# Side-chain changes in a minibinder for a DUF2505 domain-containing protein

The target is a DUF2505 domain-containing protein from Actinomycetota.

Target sequence: MFLMTDSTILVAPRELKDQVERASRVLLCEASTADRLAEDITFCEINYGQGIYSWLEVITSDSETFNKISRSSLKLRLPSGRESVVINFDLSLPFAFLARTLHTQEKYGVTWSCDTEVISGNSRIASVNLKFDTSISPITNQKTVDALSTGLRVSLLEWNQLNKIASQFLLSEEILDES

Starting binder sequence: SRELRRAIKDYLDALDDKNDAWDDADEWRERNQNNGGGLEEWAELSAKFDRAKDKEKRAYDEVARVFRRERRRAGDSDDGAEAALMKLLRRARR

Structure prediction before any mutation:
Amino acid sequence: MFLMTDSTILVAPRELKDQVERASRVLLCEASTADRLAEDITFCEINYGQGIYSWLEVITSDSETFNKISRSSLKLRLPSGRESVVINFDLSLPFAFLARTLHTQEKYGVTWSCDTEVISGNSRIASVNLKFDTSISPITNQKTVDALSTGLRVSLLEWNQLNKIASQFLLSEEILDES
Amino acid sequence: SRELRRAIKDYLDALDDKNDAWDDADEWRERNQNNGGGLEEWAELSAKFDRAKDKEKRAYDEVARVFRRERRRAGDSDDGAEAALMKLLRRARR
Repeated sequence: MFLMTDSTILVAPRELKDQVERASRVLLCEASTADRLAEDITFCEINYGQGIYSWLEVITSDSETFNKISRSSLKLRLPSGRESVVINFDLSLPFAFLARTLHTQEKYGVTWSCDTEVISGNSRIASVNLKFDTSISPITNQKTVDALSTGLRVSLLEWNQLNKIASQFLLSEEILDES
Repeated sequence: SRELRRAIKDYLDALDDKNDAWDDADEWRERNQNNGGGLEEWAELSAKFDRAKDKEKRAYDEVARVFRRERRRAGDSDDGAEAALMKLLRRARR
């Protein structure tokens, strides 16, 4: 019987960060990239869902595509002296890789809109419009407060797939060759 | 070098401590996988893991700092430094 379970597992946000970081290191991301991905995916999972799903999907891409996607958030800045900018990524990528950076920009009075409606972390984005808007106000992120105090429910299937990769972190080459 | 070997030991010890905290959280999850309560214990386990991860990250940053400095002093390029460090840590963890 192949009934797919919608089972979830309770994890701390820092545990999710650790697993994405370790799994990214197994896939040969540099430390700073792995740290950024861990933050991005955890933020997305808390606020939009499908953070882990989007990461798992993207790692099946070739290394050039994976590297381009994993670095896409670095393009998200409003040039000095400009009121707005449209940033094109030259590919379609999951919102999960942009979400944290876009929300950080709001602290500096920069609003954002995407070329498609964002429904979840897996919404596919090809461009972002950044615009200076002095009228925006920060709001308390209750989802982050709840995740830190009582934990974060994630898909058990996605968690297990992530952990399978992360478990290879720092294994000896002899053990890795045998598996 | 002696400094690098000490930094590696400190990192691997911190990594072991973090993995122990992880195992404690896994035991709690096994007992409570159907939302059976225990949120006070969860808060304690989560805080323990957070502290262990912070320590492990600081220890990693230190071993990376020492490793890169010694590579530069030996005239080695920064290219491939991360891969070389990972090989070194795998051997030391053995």

All structures and shifts in binding described here are computational predictions, not measurements.

## Design 1: Positions 29, 53 and 86

The starting binder, the first baseline, receives R to D at position 29, K to Y at 53 and M to Q at 86. R29 lies against target I9 and forms a salt bridge with E15, K53 pairs with target D18 and E21, and M86 rests on target F169 and L170.

What these changes do is sharply reduce predicted binding. No reliable bound structure emerges. Removing positive charges that face acidic residues is a plausible cause, but the individual effects cannot be separated.

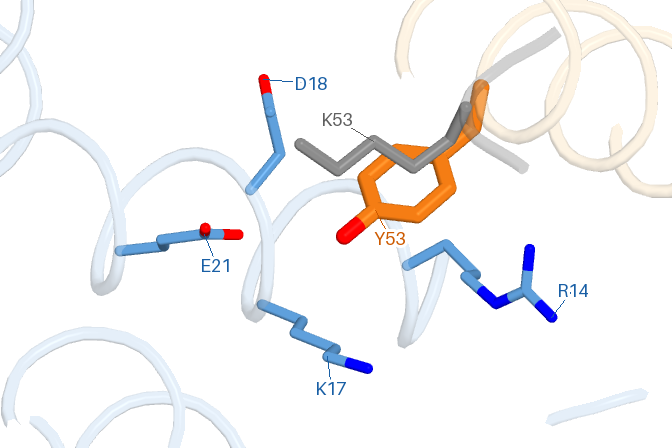
K to Y at binder position 53 near target R14, D18 and E21, with the old side chain gray, the new one orange and target residues blue. The close-ups each come from a single predicted structure, whose polar contacts are dashed; the text follows the consensus of the predictions, so the two can differ.

## Design 2: Position 29

The only change is R to K at position 29, where the arginine reaches from the binder's first helix to target I9 and E15.

The takeaway for lysine is that predicted binding deteriorates greatly. The binder cannot be placed with confidence. Since the charge is preserved, the site probably depends on arginine's longer reach or its flat, hydrogen-bonding guanidinium group.

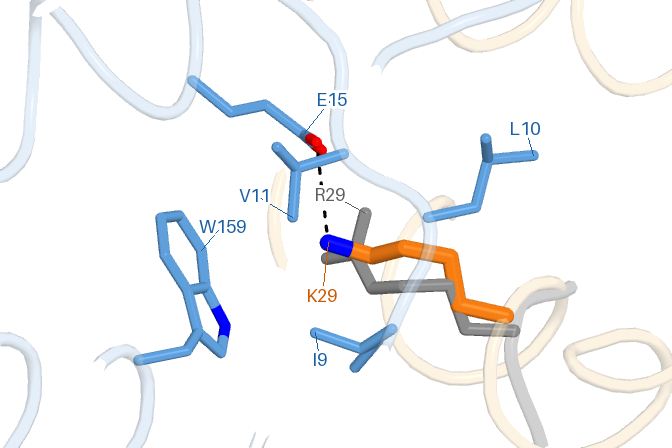
R to K at binder position 29, with target I9, L10 and E15.

## Design 3: Position 29

This design makes R to E at position 29, again replacing the partner of target I9 and E15.

With glutamate, the modelled complex seems far more loosely bound. Its geometry is uncertain, but an acid here would forfeit the salt bridge and probably repel target E15.

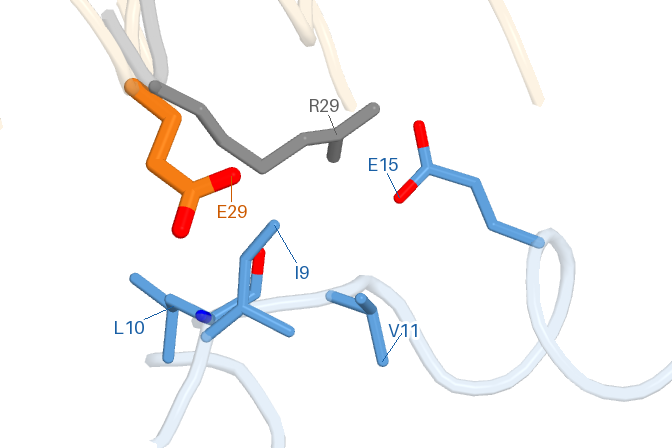
R to E at binder position 29, overlaid on the baseline pose beside target I9, L10 and E15.

## Design 4: Positions 18, 82 and 89

The changes are K to T at position 18, E to R at 82 and L to I at 89. K18 pairs with target D18 while lying near R22, E82 forms a salt bridge with target R25, and L89 grazes target L170.

The net effect is a large drop in predicted binding. No dependable pose is found. Facing target R25 with another arginine is a likely liability, although either accompanying change could contribute.

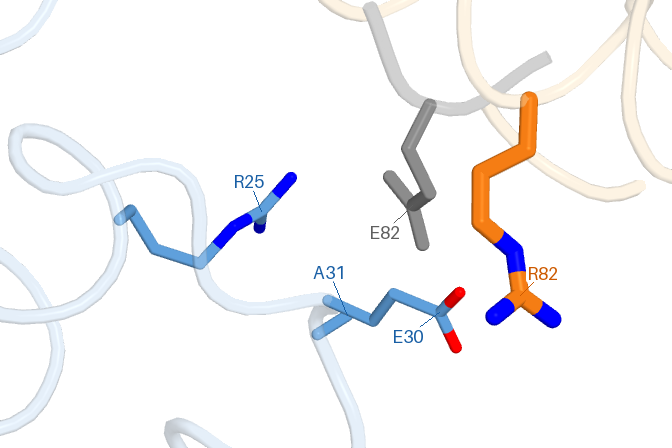
E to R at binder position 82, overlaid on the baseline pose beside target R25, E30 and A31.

## Design 5: Position 22

The change is W to F at position 22, in the first helix. The tryptophan lies against target E15, Q19 and W159.

For phenylalanine, the upshot is that predicted binding improves greatly, and this design becomes the baseline. F22 keeps the same partners. Elsewhere, binder E82 settles against target A31, while binder K57 loses its salt bridge to target D35. The smaller ring may fit more comfortably, though the contacts alone do not explain so large a gain.

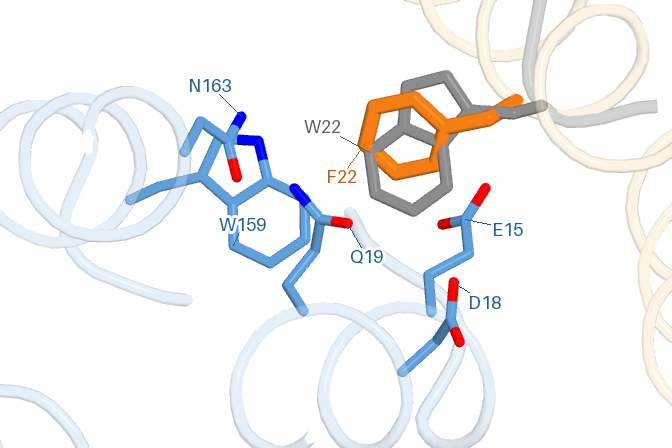
W to F at binder position 22, among target E15, Q19 and W159.

## Design 6: Position 22

Next comes F to L at position 22, replacing the ring that meets target E15, Q19 and W159.

With leucine, the predicted complex appears much less tightly bound. No trustworthy arrangement is obtained. Both aromatic residues fare better, suggesting that this site suits a flat ring, preferably a compact one, more than a branched aliphatic group.

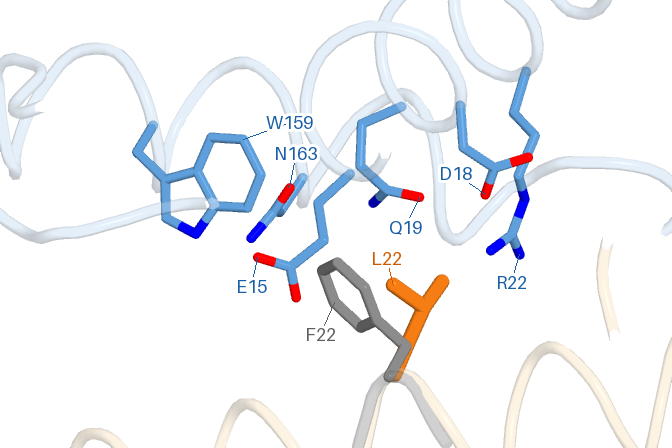
F to L at binder position 22, among target E15, Q19 and W159.

## Design 7: Positions 15, 42 and 86

This design combines L to I at position 15, W to F at 42 and M to E at 86. L15 brushes target L170, W42 covers target L10, V11 and A12, and M86 contacts target F169.

What the combination does is weaken computed binding severely. The new contacts are unresolved. A smaller ring at 42 may cover too little surface, and a charge at 86 may sit poorly against target F169, but neither is tested alone.

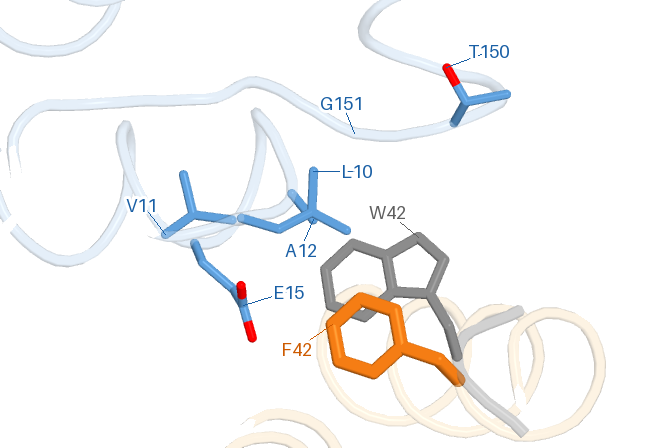
W to F at binder position 42, overlaid on the baseline pose beside target L10, V11 and A12.

## Design 8: Position 25

The change is A to H at position 25, where alanine makes only glancing contact with target E15.

The conclusion for histidine is that predicted binding deteriorates. H25 presses against target E15, and binder S46 and D50 gain a hydrogen bond and a salt bridge, respectively, to target R14. However, binder W42 loses its packing with target L10 and V11, binder F49 loses target E15, and binder D26 approaches that same acid. The added bulk seems to trade useful aromatic packing for polar contacts.

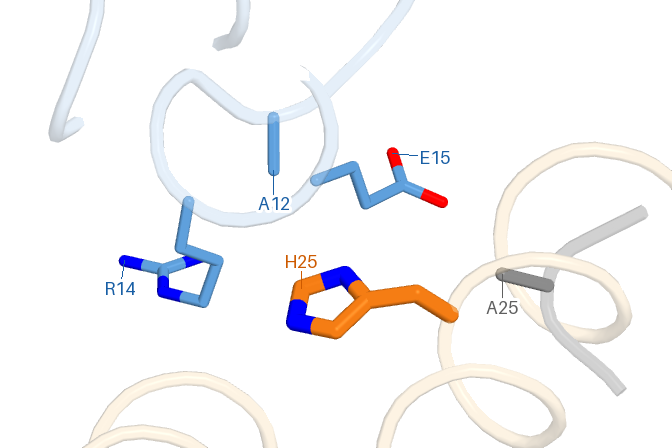
A to H at binder position 25, with target A12, R14 and E15.

## Design 9: Positions 29, 42 and 46

The changes are R to N at position 29, W to M at 42 and S to Y at 46. In this baseline, R29 engages target I9 and E15 and hydrogen-bonds to the backbone of L10. W42 spans target L10 to A12, and S46 just reaches target A12.

With these changes, the modelled complex seems much more weakly held. Its pose is undetermined. Losing R29 may be enough, judging by the single changes there, so little can be concluded about positions 42 and 46.

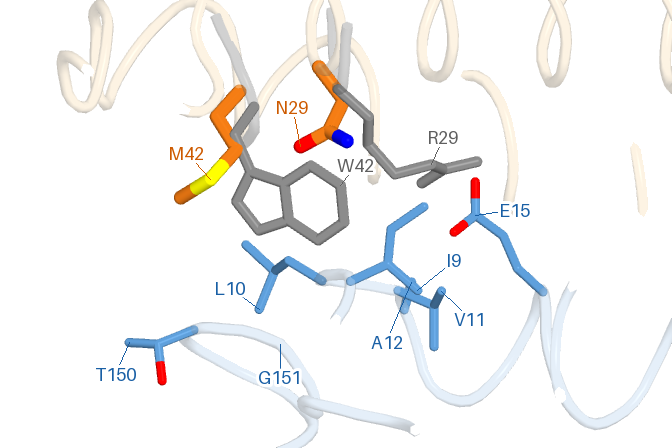
W to M at binder position 42 and R to N at 29, overlaid on the baseline pose beside target I9 to A12 and E15.

## Design 10: Position 50

This design makes D to Y at position 50, in the second helix. The aspartate lightly contacts target R14.

What tyrosine does is cut predicted binding steeply. No clear binding mode results. The ring may be too bulky, or the negative charge near target R14 may matter more than the light contact suggests.

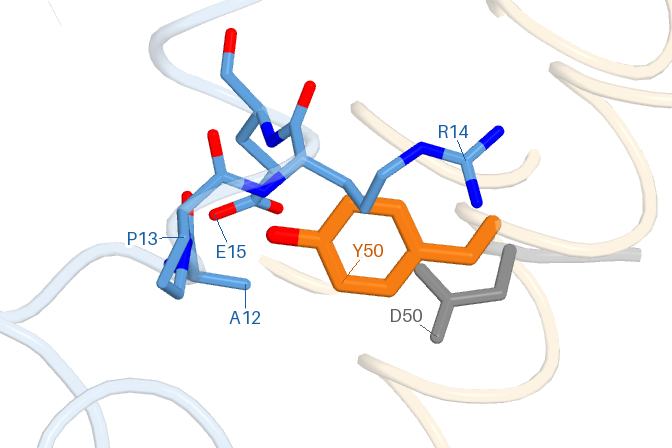
D to Y at binder position 50, overlaid on the baseline pose beside target P13, R14 and E15.

## Design 11: Position 29

The change is R to Q at position 29, whose arginine meets target I9, E15 and the L10 backbone.

The takeaway for glutamine is a large decline in expected binding. The binder's placement is unreliable. Glutamine can donate hydrogen bonds but is shorter and neutral, which supports the inference that charge, reach and shape are needed together.

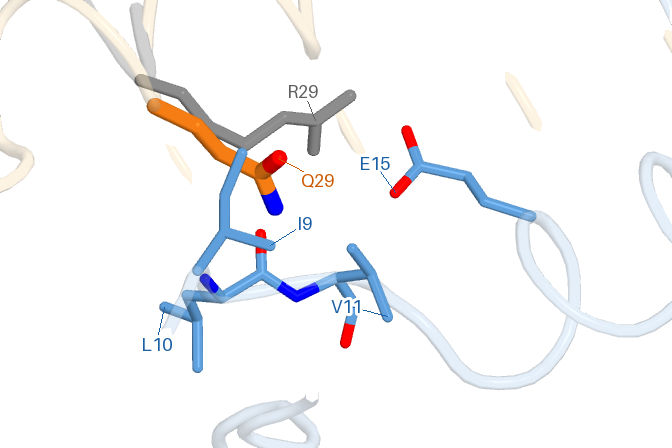
R to Q at binder position 29, overlaid on the baseline pose beside target I9, L10 and E15.

## Design 12: Position 60

Here the change is Y to W at position 60, where tyrosine skims target R25.

With tryptophan, the predicted complex seems more tightly bound, and the change is carried forward. W60 lies against target R25 and A31, and binder K57 regains its salt bridge to target D35. The broader indole probably covers surface that tyrosine scarcely reaches, and its electron-rich face is a natural partner for arginine.

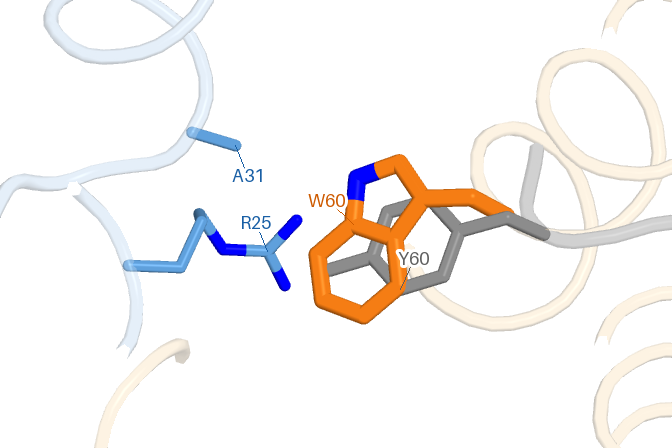
Y to W at binder position 60, with target R25 and A31.

## Design 13: Position 90

The change is R to V at position 90, in the third helix. The arginine stretches along target L170, S172 and L176.

What valine does, in essence, is greatly reduce modelled binding. V90 only brushes target Q168 and L170, although binder M86 gains contact with target R25. Valine is probably too short to replace the packing surface of arginine's long side chain.

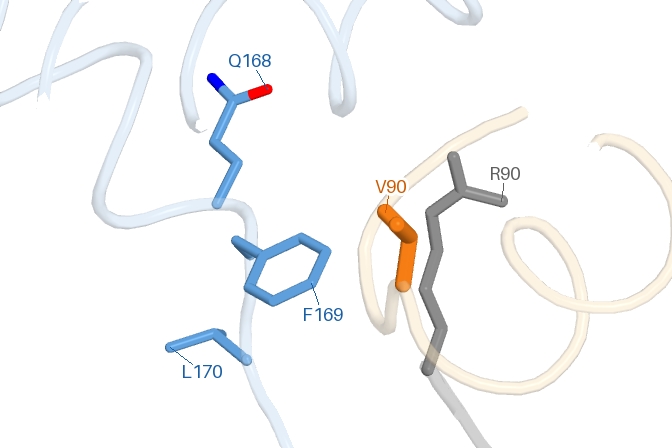
R to V at binder position 90, with the old binder overlaid on the new pose beside target Q168, F169 and L170.

## Design 14: Positions 18, 31 and 39

This design combines K to V at position 18, R to E at 31 and L to Q at 39. K18 bridges to target D18 but sits near the like-charged R22. Binder R31 and L39 have no lasting target contact.

The upshot for this set is that predicted binding improves, and all three changes enter the baseline. V18 lightly touches target D18 and R22, Q39 grazes target T150, and E31 still has no steady partner. Binder Y11 gains packing with target L170 and binder K57 pairs with target E21, while binder R93 loses a hydrogen bond to the backbone of target F169. Relief of repulsion from target R22 may offset the lost salt bridge, but no single change can be credited.

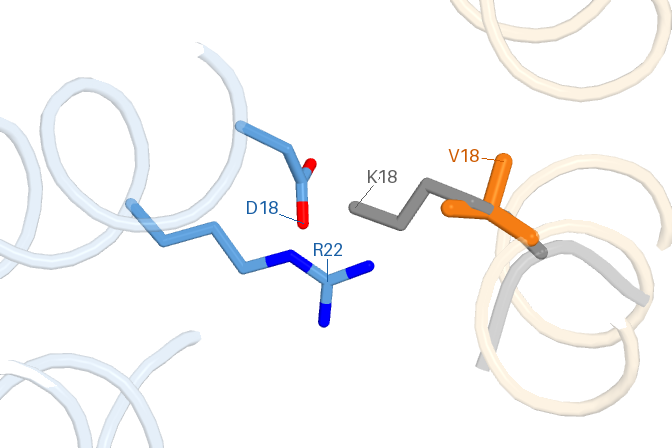
K to V at binder position 18, with target D18 and R22.

## Design 15: Position 15

The change is L to E at position 15, where leucine now rests on target F169.

With glutamate, the computed complex looks far more loosely bound. No convincing pose is available. The likely cost is placing a charged, strongly hydrated group against a nonpolar ring.

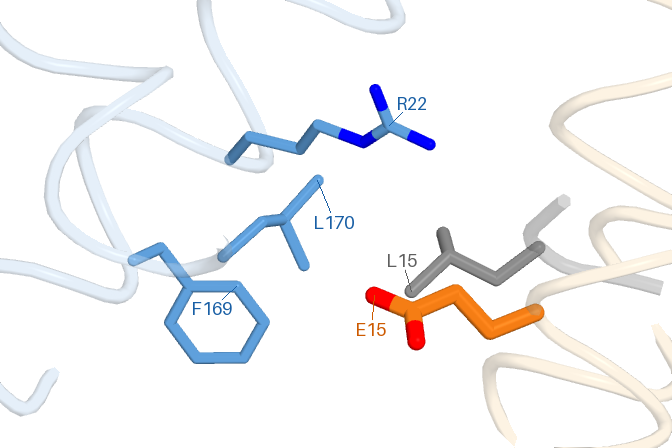
L to E at binder position 15, with target R22, F169 and L170.

## Design 16: Position 89

This design makes L to R at position 89, where leucine has marginal contact with target L170.

What arginine does is lower predicted binding drastically. R89 lies near the positive target R25, and the binder shifts. Binder R5, I8 and L12 pick up target D177, L176 and L171, respectively, while binder Y11, L15 and K53 lose their interactions with target L170, F169 and E21. Charge repulsion plausibly drives this less favorable arrangement.

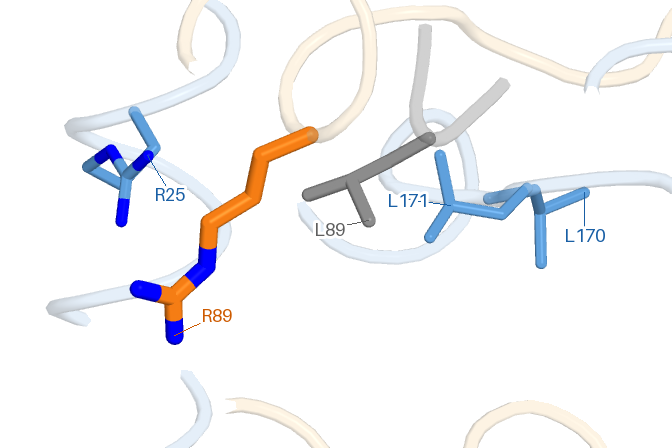
L to R at binder position 89, with target R25, L170 and L171.

## What the target wants from a binder

Design 14 is the best overall, with far stronger predicted binding than the start. It carries K to V at position 18, W to F at 22, R to E at 31, L to Q at 39 and Y to W at 60.

Final binder sequence: SRELRRAIKDYLDALDDVNDAFDDADEWREENQNNGGGQEEWAELSAKFDRAKDKEKRAWDEVARVFRRERRRAGDSDDGAEAALMKLLRRARR

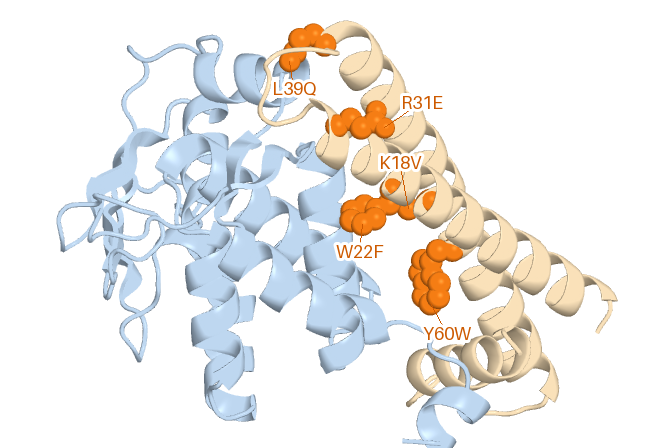
The whole final complex, with the target pale blue, the binder pale orange and side chains that differ from the start as orange spheres.

The predictions favor arginine at binder position 29, where it joins target I9, E15 and the L10 backbone. Even lysine is a poor substitute. They also favor aromatic rings sized to their sites: phenylalanine at 22 against target E15 and W159, and tryptophan at 60 against target R25 and A31. Binder W28, W42 and F49 add further packing, though none is tested alone.

Charges in the preferred model largely complement the target. Binder D50 and D54 face target R14, binder K53 and K57 meet the target acids D18, E21 and D35, and binder E82 pairs with target R25. The target's F169 and L170 loop appears to suit nonpolar or long side chains, supplied by binder Y11, L15, M86, R90 and R93.

The predictions disfavor an acid at binder position 15, leucine at 22, a short side chain such as valine at 90, and arginine at 89. Bulky rings at 25 and 50 also fare poorly, so a light contact does not always mean there is room for a larger residue.